Researcher: The target is a DUF2267 domain-containing protein from a Bacteroidota bacterium.

Target sequence: MPLDFEKQAQKGNKFLKDVAEELGNKADTSNAGRMLQAVLHTLRNHLPFEENLKLLSQLPIALKGVYVHEWSPEKKRDISRKRNDFIEEVLRYADGTCLHGFSDIQKGTEAVHAVFKTLKQYISPGEFNKMEAVLPDQLKKLVRESIYSKTLTLNLASKK

Starting minibinder: DDDDDLEELIKKLRKKLIKIFKIGIKMAGSKKAKRKIARDFKKVFADVFSGEEAERALEEILNQ

The predicted pose of the binder on its target:
Amino acid sequence: MPLDFEKQAQKGNKFLKDVAEELGNKADTSNAGRMLQAVLHTLRNHLPFEENLKLLSQLPIALKGVYVHEWSPEKKRDISRKRNDFIEEVLRYADGTCLHGFSDIQKGTEAVHAVFKTLKQYISPGEFNKMEAVLPDQLKKLVRESIYSKTLTLNLASKK
Amino acid sequence: DDDDDLEELIKKLRKKLIKIFKIGIKMAGSKKAKRKIARDFKKVFADVFSGEEAERALEEILNQ
Repeated sequence: MPLDFEKQAQKGNKFLKDVAEELGNKADTSNAGRMLQAVLHTLRNHLPFEENLKLLSQLPIALKGVYVHEWSPEKKRDISRKRNDFIEEVLRYADGTCLHGFSDIQKGTEAVHAVFKTLKQYISPGEFNKMEAVLPDQLKKLVRESIYSKTLTLNLASKK
Repeated sequence: DDDDDLEELIKKLRKKLIKIFKIGIKMAGSKKAKRKIARDFKKVFADVFSGEEAERALEEILNQ
């Protein structure tokens, strides 16, 4: 087989660590992985089938597996048009509930920012722009907000 | 250990991609759209399927 499993594993791990770094803790890949899956599945629910295939084709192989996990393309999905509804859907995928006000929305927003910022580094500019273009206006704004968001810092020793 | 996990993931991914593409072709509204999906399969997922695997997978997808 021409497949280089070690190199493909390294690419997947790098993507995951990049997300963890954007979340402010490069070492916490468990949380990063949970949020990554949640955001990718929410995004998948908001894209037409062809756009999903194009995005999927540019992901590292391990992330393709995450993207297609539990995917039923024939199931009709209600597309959220509002920013916070999208973020609440992410939170539902991440933990099964969305019961805690500002803290949950902030964590969901941070996850969305981290994943889109990382995606921007991994998929072609043309495909990223096409993905953004098919989203409802508030979600386009959320994607742009994500790209320009600051990388979070690990805040274990400093509080304001 | 990471190599073993990735090999199992790729095996599951191949099976899932075949199912997804079968669904995509079935959902396509025109013969032109079906042909586009089938034509792009091998090029788009060359990192998942080898040449022979891609041919067999495409045959399975089209012979649903």

Modeller: All the structures and binding effects we discuss are computed predictions, not measurements.

Researcher: If Asp3Gln + Ile23Lys goes into the binder, is the complex predicted to be more or less stable?

Modeller: About equally stable. In the binder's opening loop, Gln3 gives up the contact Asp3 makes with target Phe5. On helix 1, Lys23 rests against target Pro73 and Glu74, as isoleucine does, and adds a salt bridge to Glu74. An exposed charge pair often gains little, since water already satisfies both partners. The starting design remains the running best.

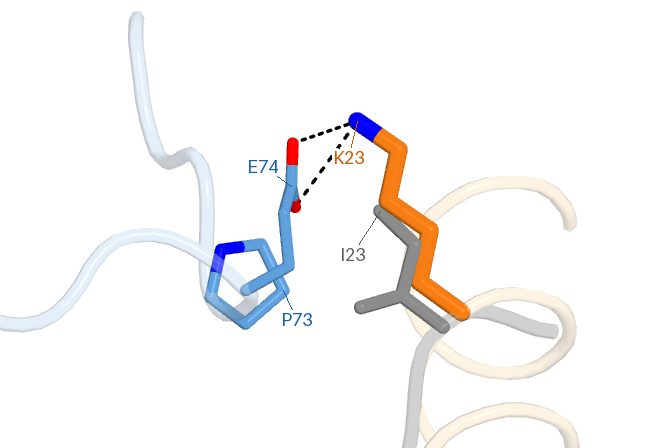
Ile23Lys beside target Pro73 and Glu74, with the old side chain gray, the new one orange and target residues blue. Each close-up shows one of several predicted models, with close polar atoms joined by dashes; the discussion ignores those that don't recur across predictions.

Researcher: What's the predicted effect of Ile10Val + Asp40Leu on binding?

Modeller: Positive. On binder helix 2, Asp40 has no lasting contact, whereas Leu40 lies against target Glu50, Leu53 and Lys54. Leucine can cover Leu53 and the carbon stems of its charged neighbours, which plausibly explains the gain. On helix 1, the smaller Val10 loses target Phe5 and only grazes Ile61. The changes come together, so neither earns sole credit, and both enter the running best.

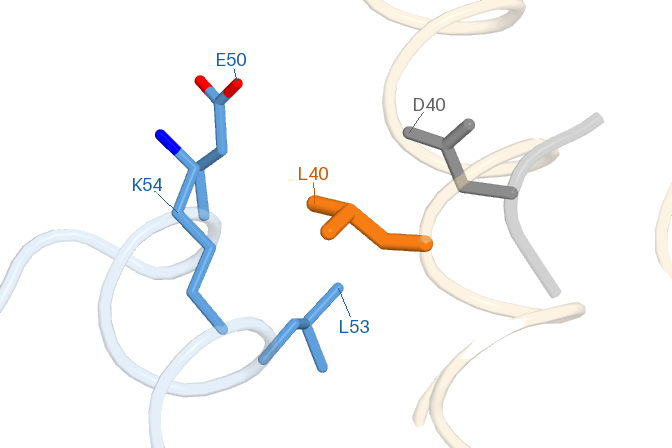
Asp40Leu with target Glu50, Leu53 and Lys54.

Researcher: Is the Leu13Trp + Lys16Tyr + Lys43Leu + Asp47Tyr variant expected to bind more tightly than the running best?

Modeller: No, predicted binding is much weaker. In the running best, binder Leu13 and Asp47 meet target Lys64, the latter through a salt bridge, while Lys16 holds target Val68 and Trp71, and Lys43 brushes Ser57. This candidate cannot be placed reliably on the target, so its new contacts are unknown. The aromatic rings may crowd the interface, but that is conjecture.

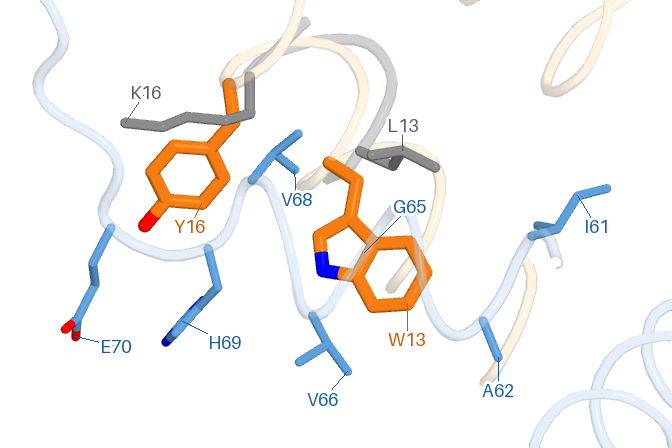
Leu13Trp and Lys16Tyr near target Ile61, Gly65, Val68 and His69.

Researcher: Give me the expected outcome of Lys16Ile + Phe21Ile + Ile23Tyr + Lys43Ser relative to the running best.

Modeller: Likely impaired, and heavily. Binder Ile16 keeps target Val68 but loses Trp71, including lysine's hydrogen bond to its backbone. Ile21 still reaches target Leu53, Tyr23 adds a hydrogen bond to the backbone of Pro73, and Ser43 drops a faint contact with Ser57. Elsewhere, binder Met27 leaves target Glu74 and binder Ile37 leaves target Phe49. That suggests a disturbed fit which the new hydrogen bond cannot repay.

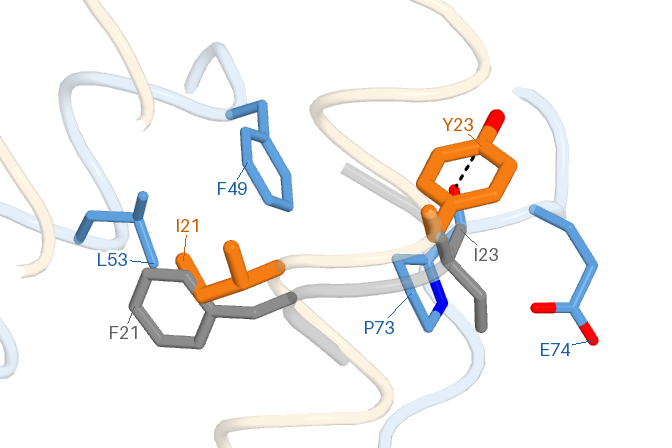
Ile23Tyr and Phe21Ile with target Phe49, Leu53, Pro73 and Glu74.

Researcher: Would Leu13Tyr + Leu17Phe make the modelled complex more or less stable?

Modeller: Less stable. On binder helix 1, Tyr13 trades leucine's contact with target Lys64 for Gly65, Val68 and His69, and hydrogen bonds to the histidine. Phe17 presses on target Lys64 and Val68, where Leu17 only skims Leu56 and Val68. These fuller contacts don't explain the loss, though rigid rings may be hard to accommodate against this target helix.

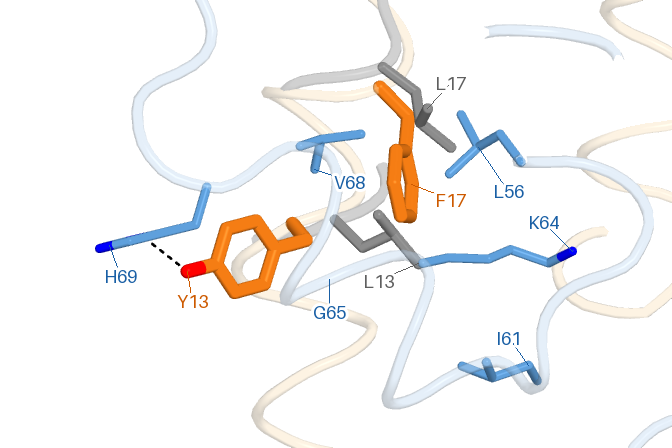
Leu13Tyr and Leu17Phe near target Lys64, Gly65, Val68 and His69.

Researcher: What does Val48Leu do to predicted binding?

Modeller: Nothing. On binder helix 2, Val48 touches target Lys64, and the longer leucine touches Ile61 instead. It looks like an even exchange of nonpolar contact, and the running best keeps valine.

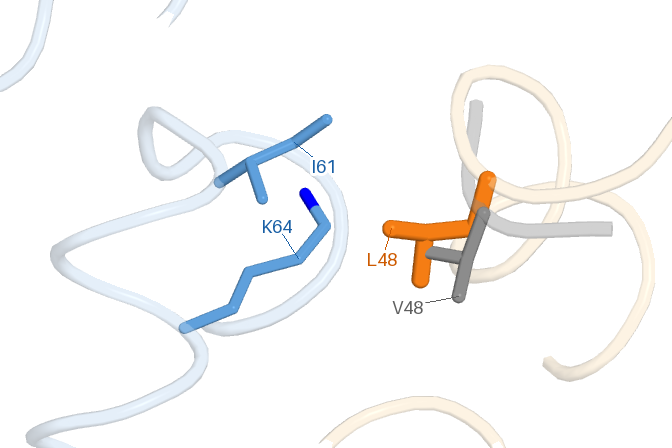
Val48Leu with target Ile61 and Lys64.

Researcher: Does Leu6Val + Lys36Tyr + Leu40Arg + Lys43Leu give tighter predicted binding than the running best?

Modeller: No, it is expected to be weaker. Binder Tyr36 stays against target Glu50 but cannot form lysine's salt bridge. Arg40 keeps target Leu53 and Lys54, loses Glu50, and brings a positive charge close to Lys54. Val6 adds target Ala9 to its Phe5 contact, and Leu43 merely brushes Ser57, like the lysine before it. The poorer charge matching is a reasonable suspect, although no change is isolated.

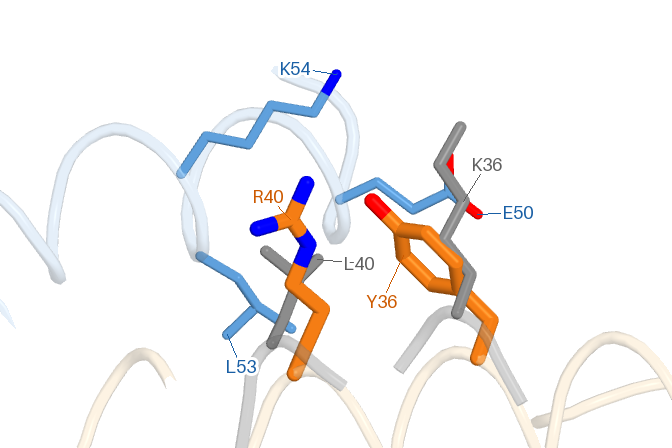
Leu40Arg and Lys36Tyr with target Glu50, Leu53 and Lys54.

Researcher: What outcome is expected for Leu6Val + Leu9Lys?

Modeller: Likely comparable to the running best. Near the start of binder helix 1, Val6 preserves leucine's contact with target Phe5. Leu9 only grazes target Ile61 and Ala62, so there is probably little to lose when Lys9 lets go of them. Neither change is kept.

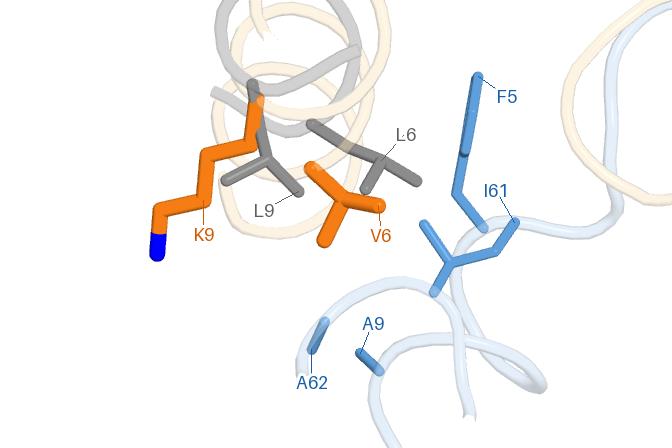
Leu6Val and Leu9Lys with target Phe5, Ala9, Ile61 and Ala62.

Researcher: With Leu13Lys alone, is the complex predicted to gain or lose stability?

Modeller: It loses a great deal. Binder Leu13 lies against target Lys64, whereas Lys13 moves to Gly65 and finds no acidic partner. Helix 2 rearranges its contacts too: binder Ile37 shifts from target Phe49 to Leu53, Leu40 loses Glu50, and Val44 replaces Val48 against Lys64. I infer that a charge is costly in this sheltered spot near a target lysine, and that it unsettles the wider interface.

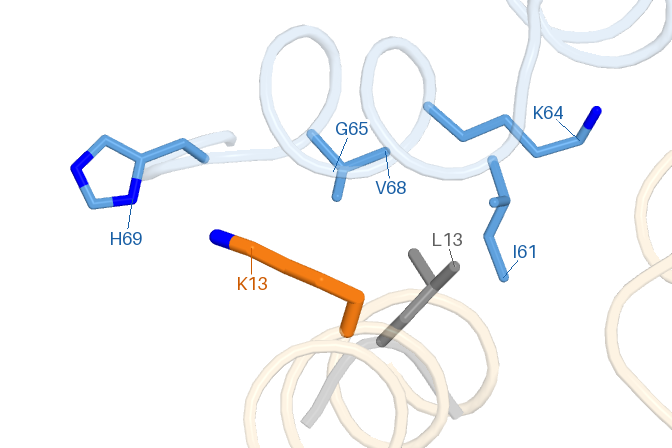
Leu13Lys near target Ile61, Lys64, Gly65 and Val68.

Researcher: How would you sum up the predicted effect of Leu6Glu + Leu9Ala + Leu40Asp + Val44Ile?

Modeller: Neutral. Binder Glu6 still touches target Phe5, and Ala9 sheds only marginal contacts. Asp40 keeps target Leu53 and forms a salt bridge with Lys54, but sits near the like charge of Glu50. Ile44 adds target Leu53 to valine's Leu56 and Ser57, while binder Phe41 gains Phe49 and Leu53. Gains and losses may be cancelling, and the running best is unchanged.

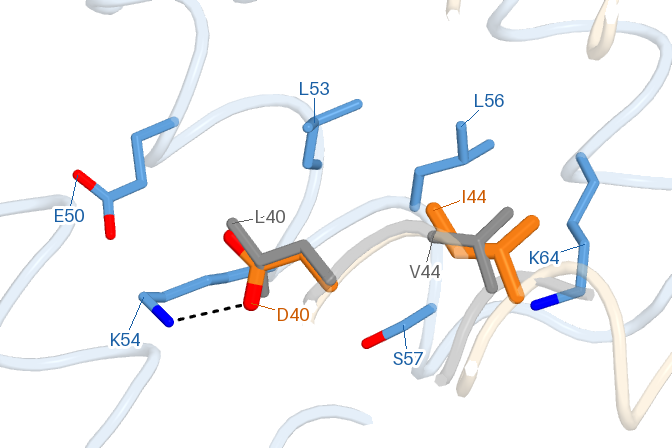
Val44Ile and Leu40Asp with target Glu50, Leu53, Lys54, Leu56 and Ser57.

Researcher: Is Leu9Ile + Ile23Phe + Lys36Tyr + Leu40Phe modelled as binding more tightly than the running best?

Modeller: No, far more weakly. Binder Tyr36 forfeits the salt bridge and hardly reaches target Glu50, and Phe40 loses Glu50 while keeping Leu53 and Lys54. Phe23 retains target Pro73 and Glu74, and Ile9 remains marginal. As in the Tyr23 candidate, binder Met27 parts from Glu74 and Ile37 from Phe49. The added bulk may prevent the helices from seating properly.

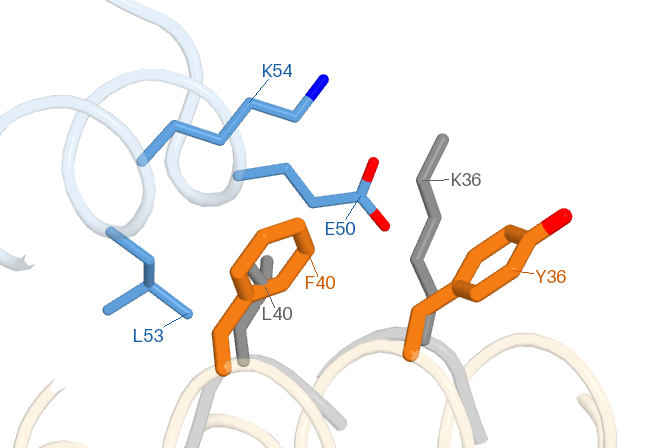
Leu40Phe and Lys36Tyr with target Glu50, Leu53 and Lys54.

Researcher: What is the expected result of Val44Ile by itself?

Modeller: Likely improved. Isoleucine's extra carbon lets this helix 2 position reach target Leu53 while keeping Leu56 and Ser57. Binder Phe41 settles against target Phe49 and Leu53, although Phe21 loses Leu53, and Asp47 adds packing to its salt bridge with Lys64. A better filled hydrophobic patch is the likely reason. This also suggests that the accompanying changes, perhaps Leu40Asp, masked the benefit earlier. Ile44 joins the running best.

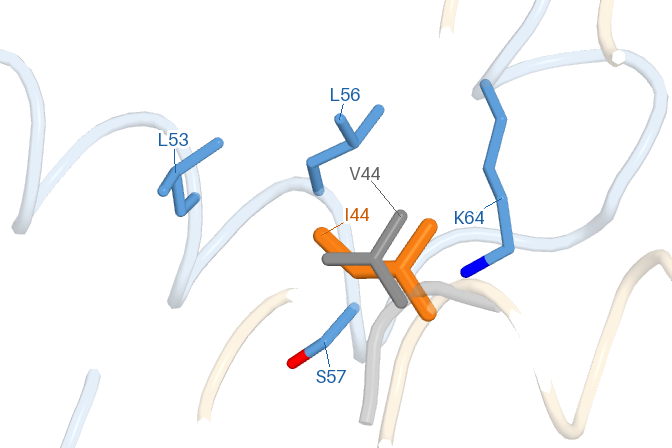
Val44Ile with target Leu53, Leu56, Ser57 and Lys64.

Researcher: If the binder takes Leu6Ala + Lys16Asn + Phe41Lys + Asp47Tyr, is the computed complex more or less stable?

Modeller: Much less stable. Binder Lys41 abandons phenylalanine's contacts with target Phe49 and Leu53. Tyr47 lies against target Ile61 and Lys64, but without aspartate's salt bridge. Asn16 loses target Trp71, and Ala6 keeps Phe5 but not Ala9. Removing both a hydrophobic contact and a charge pair from helix 2 could account for this, though their shares are unknown.

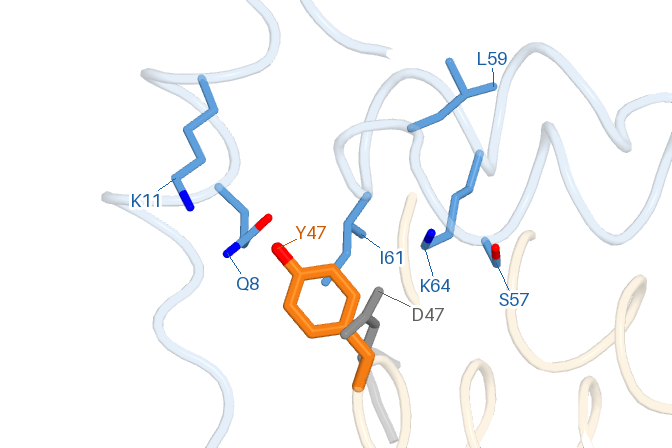
Asp47Tyr near target Ser57, Leu59, Ile61 and Lys64.

Researcher: A verdict on the predicted effect of Leu6Pro + Lys16Thr?

Modeller: Neutral. Binder Pro6 keeps target Phe5 and Ala9, and proline is often tolerated at the start of a helix. Thr16 holds target Val68 but loses Trp71 and its backbone hydrogen bond, while binder Phe41 slips off Phe49. That hydrogen bond therefore seems dispensable, and its loss alone is unlikely to explain the earlier setbacks. The running best stands.

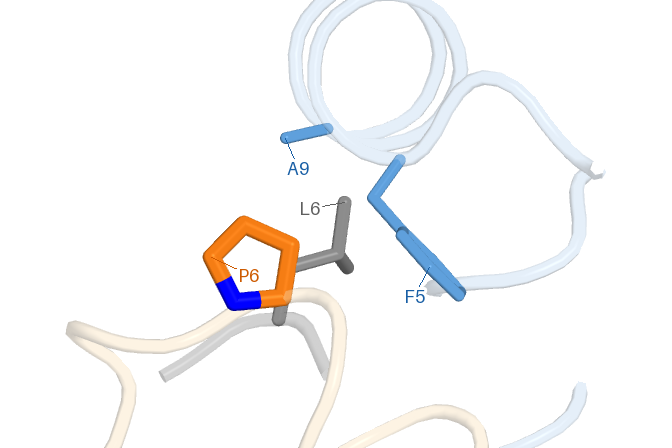
Leu6Pro with target Phe5 and Ala9.

Researcher: Is Leu6Pro + Lys22Arg + Lys36Arg + Ala57Ile predicted to bind more tightly than the running best?

Modeller: Yes, more tightly. Binder Arg36 keeps the salt bridge with target Glu50 and avoids lysine's close approach to the positive Lys54. Pro6 touches Phe5 but not Ala9, binder Val48 moves from target Lys64 to Ile61, and Phe41 loses Phe49. Binder positions 22, on helix 1, and 57, on helix 3, make no stable target contact before or after, so any contribution is probably indirect. Reduced repulsion is an attractive explanation, but an unproven one. The whole set is carried forward.

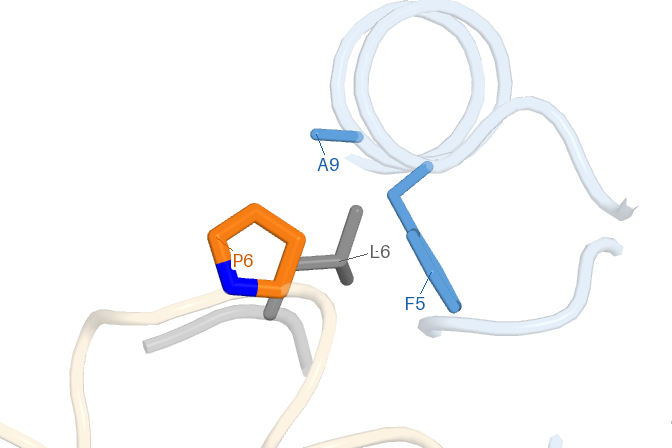
Leu6Pro alongside target Phe5 and Ala9.

Researcher: What should we expect from Pro6Lys + Leu13Val + Lys16Met + Ile37Val?

Modeller: Predicted binding is comparable to the running best. Binder Lys6 touches target Phe5 and Ala9 and forms a salt bridge with Glu6. Val13 exchanges target Lys64 for Ile61 and Gly65, Met16 exchanges Trp71 for Gly65 while keeping Val68, and Val37 stays on Phe49. Nonpolar contact seems mostly redistributed, and position 13 apparently tolerates a smaller aliphatic residue in this company. None of these is kept.

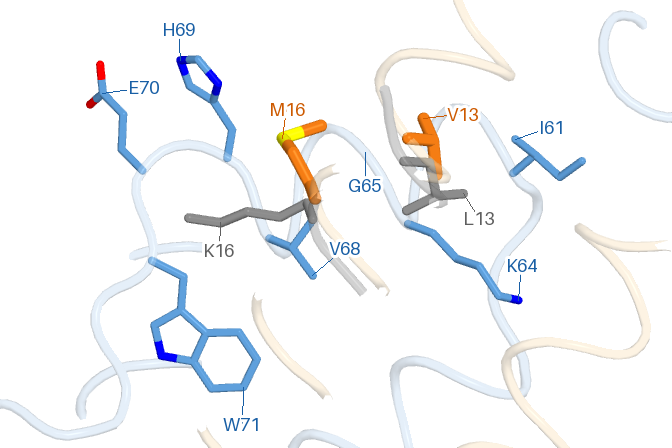
Leu13Val and Lys16Met near target Ile61, Lys64, Gly65, Val68 and Trp71.

Researcher: Would Gly24Trp leave the predicted complex more or less stable?

Modeller: Far less stable. On binder helix 1, Gly24 only just meets target Phe49. Tryptophan reaches Phe49, Glu50 and Leu53, but binder Met27 loses target Pro73 and Glu74, and Ile37 loses Phe49. The ring probably acts as a wedge where glycine permits a close approach, displacing the contacts around it.

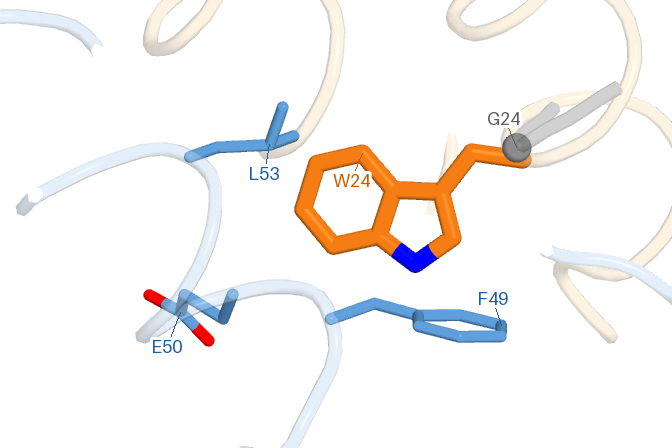
Gly24Trp with target Phe49, Glu50 and Leu53.

Researcher: Which design is best overall?

Modeller: The one carrying Leu6Pro + Ile10Val + Lys22Arg + Lys36Arg + Asp40Leu + Val44Ile + Ala57Ile. It is predicted to bind far better than the start, with a confidently modelled interface.

Final sequence: DDDDDPEELVKKLRKKLIKIFRIGIKMAGSKKAKRRIARLFKKIFADVFSGEEAERILEEILNQ

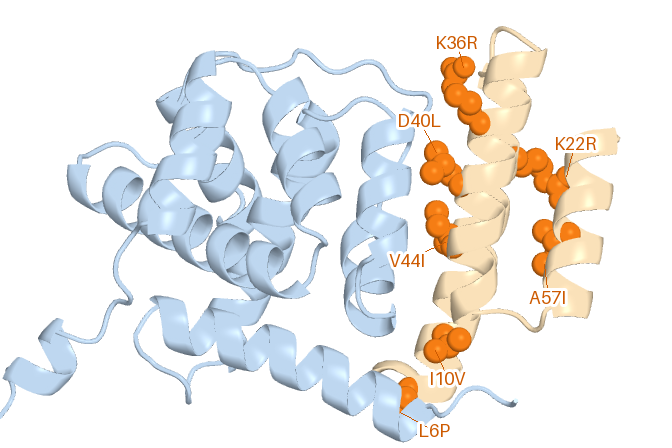
The final complex, with the target pale blue, the binder pale orange and side chains that differ from the start as orange spheres.

Researcher: What does this target want from a binder?

Modeller: The predictions favor closely fitted nonpolar side chains over target Phe49, Leu53 and Leu56. Binder helix 2 supplies Ile37, Leu40, Phe41 and Ile44, with the clearest evidence for isoleucine at 44. Flanking them, they favor a positive residue at binder position 36 for target Glu50 and aspartate at 47 for target Lys64, although those positions only change alongside others.

On helix 1, the favored pattern is an aliphatic residue at 13, Ile20 against target Phe49, Val68 and Trp71, Ile23 and Met27 against the target's Pro73 and Glu74, and room left at Gly24. Binder positions 6 and 9 accept varied side chains, and 16 tolerates threonine or methionine.

Above all, the predictions argue against lysine at binder position 13 and tryptophan at 24. Candidates that introduce aromatic rings at 13, 16, 17, 23, 36, 40 or 47 also fare worse, though always in combination. Extra contacts seem to help only when the existing fit survives them.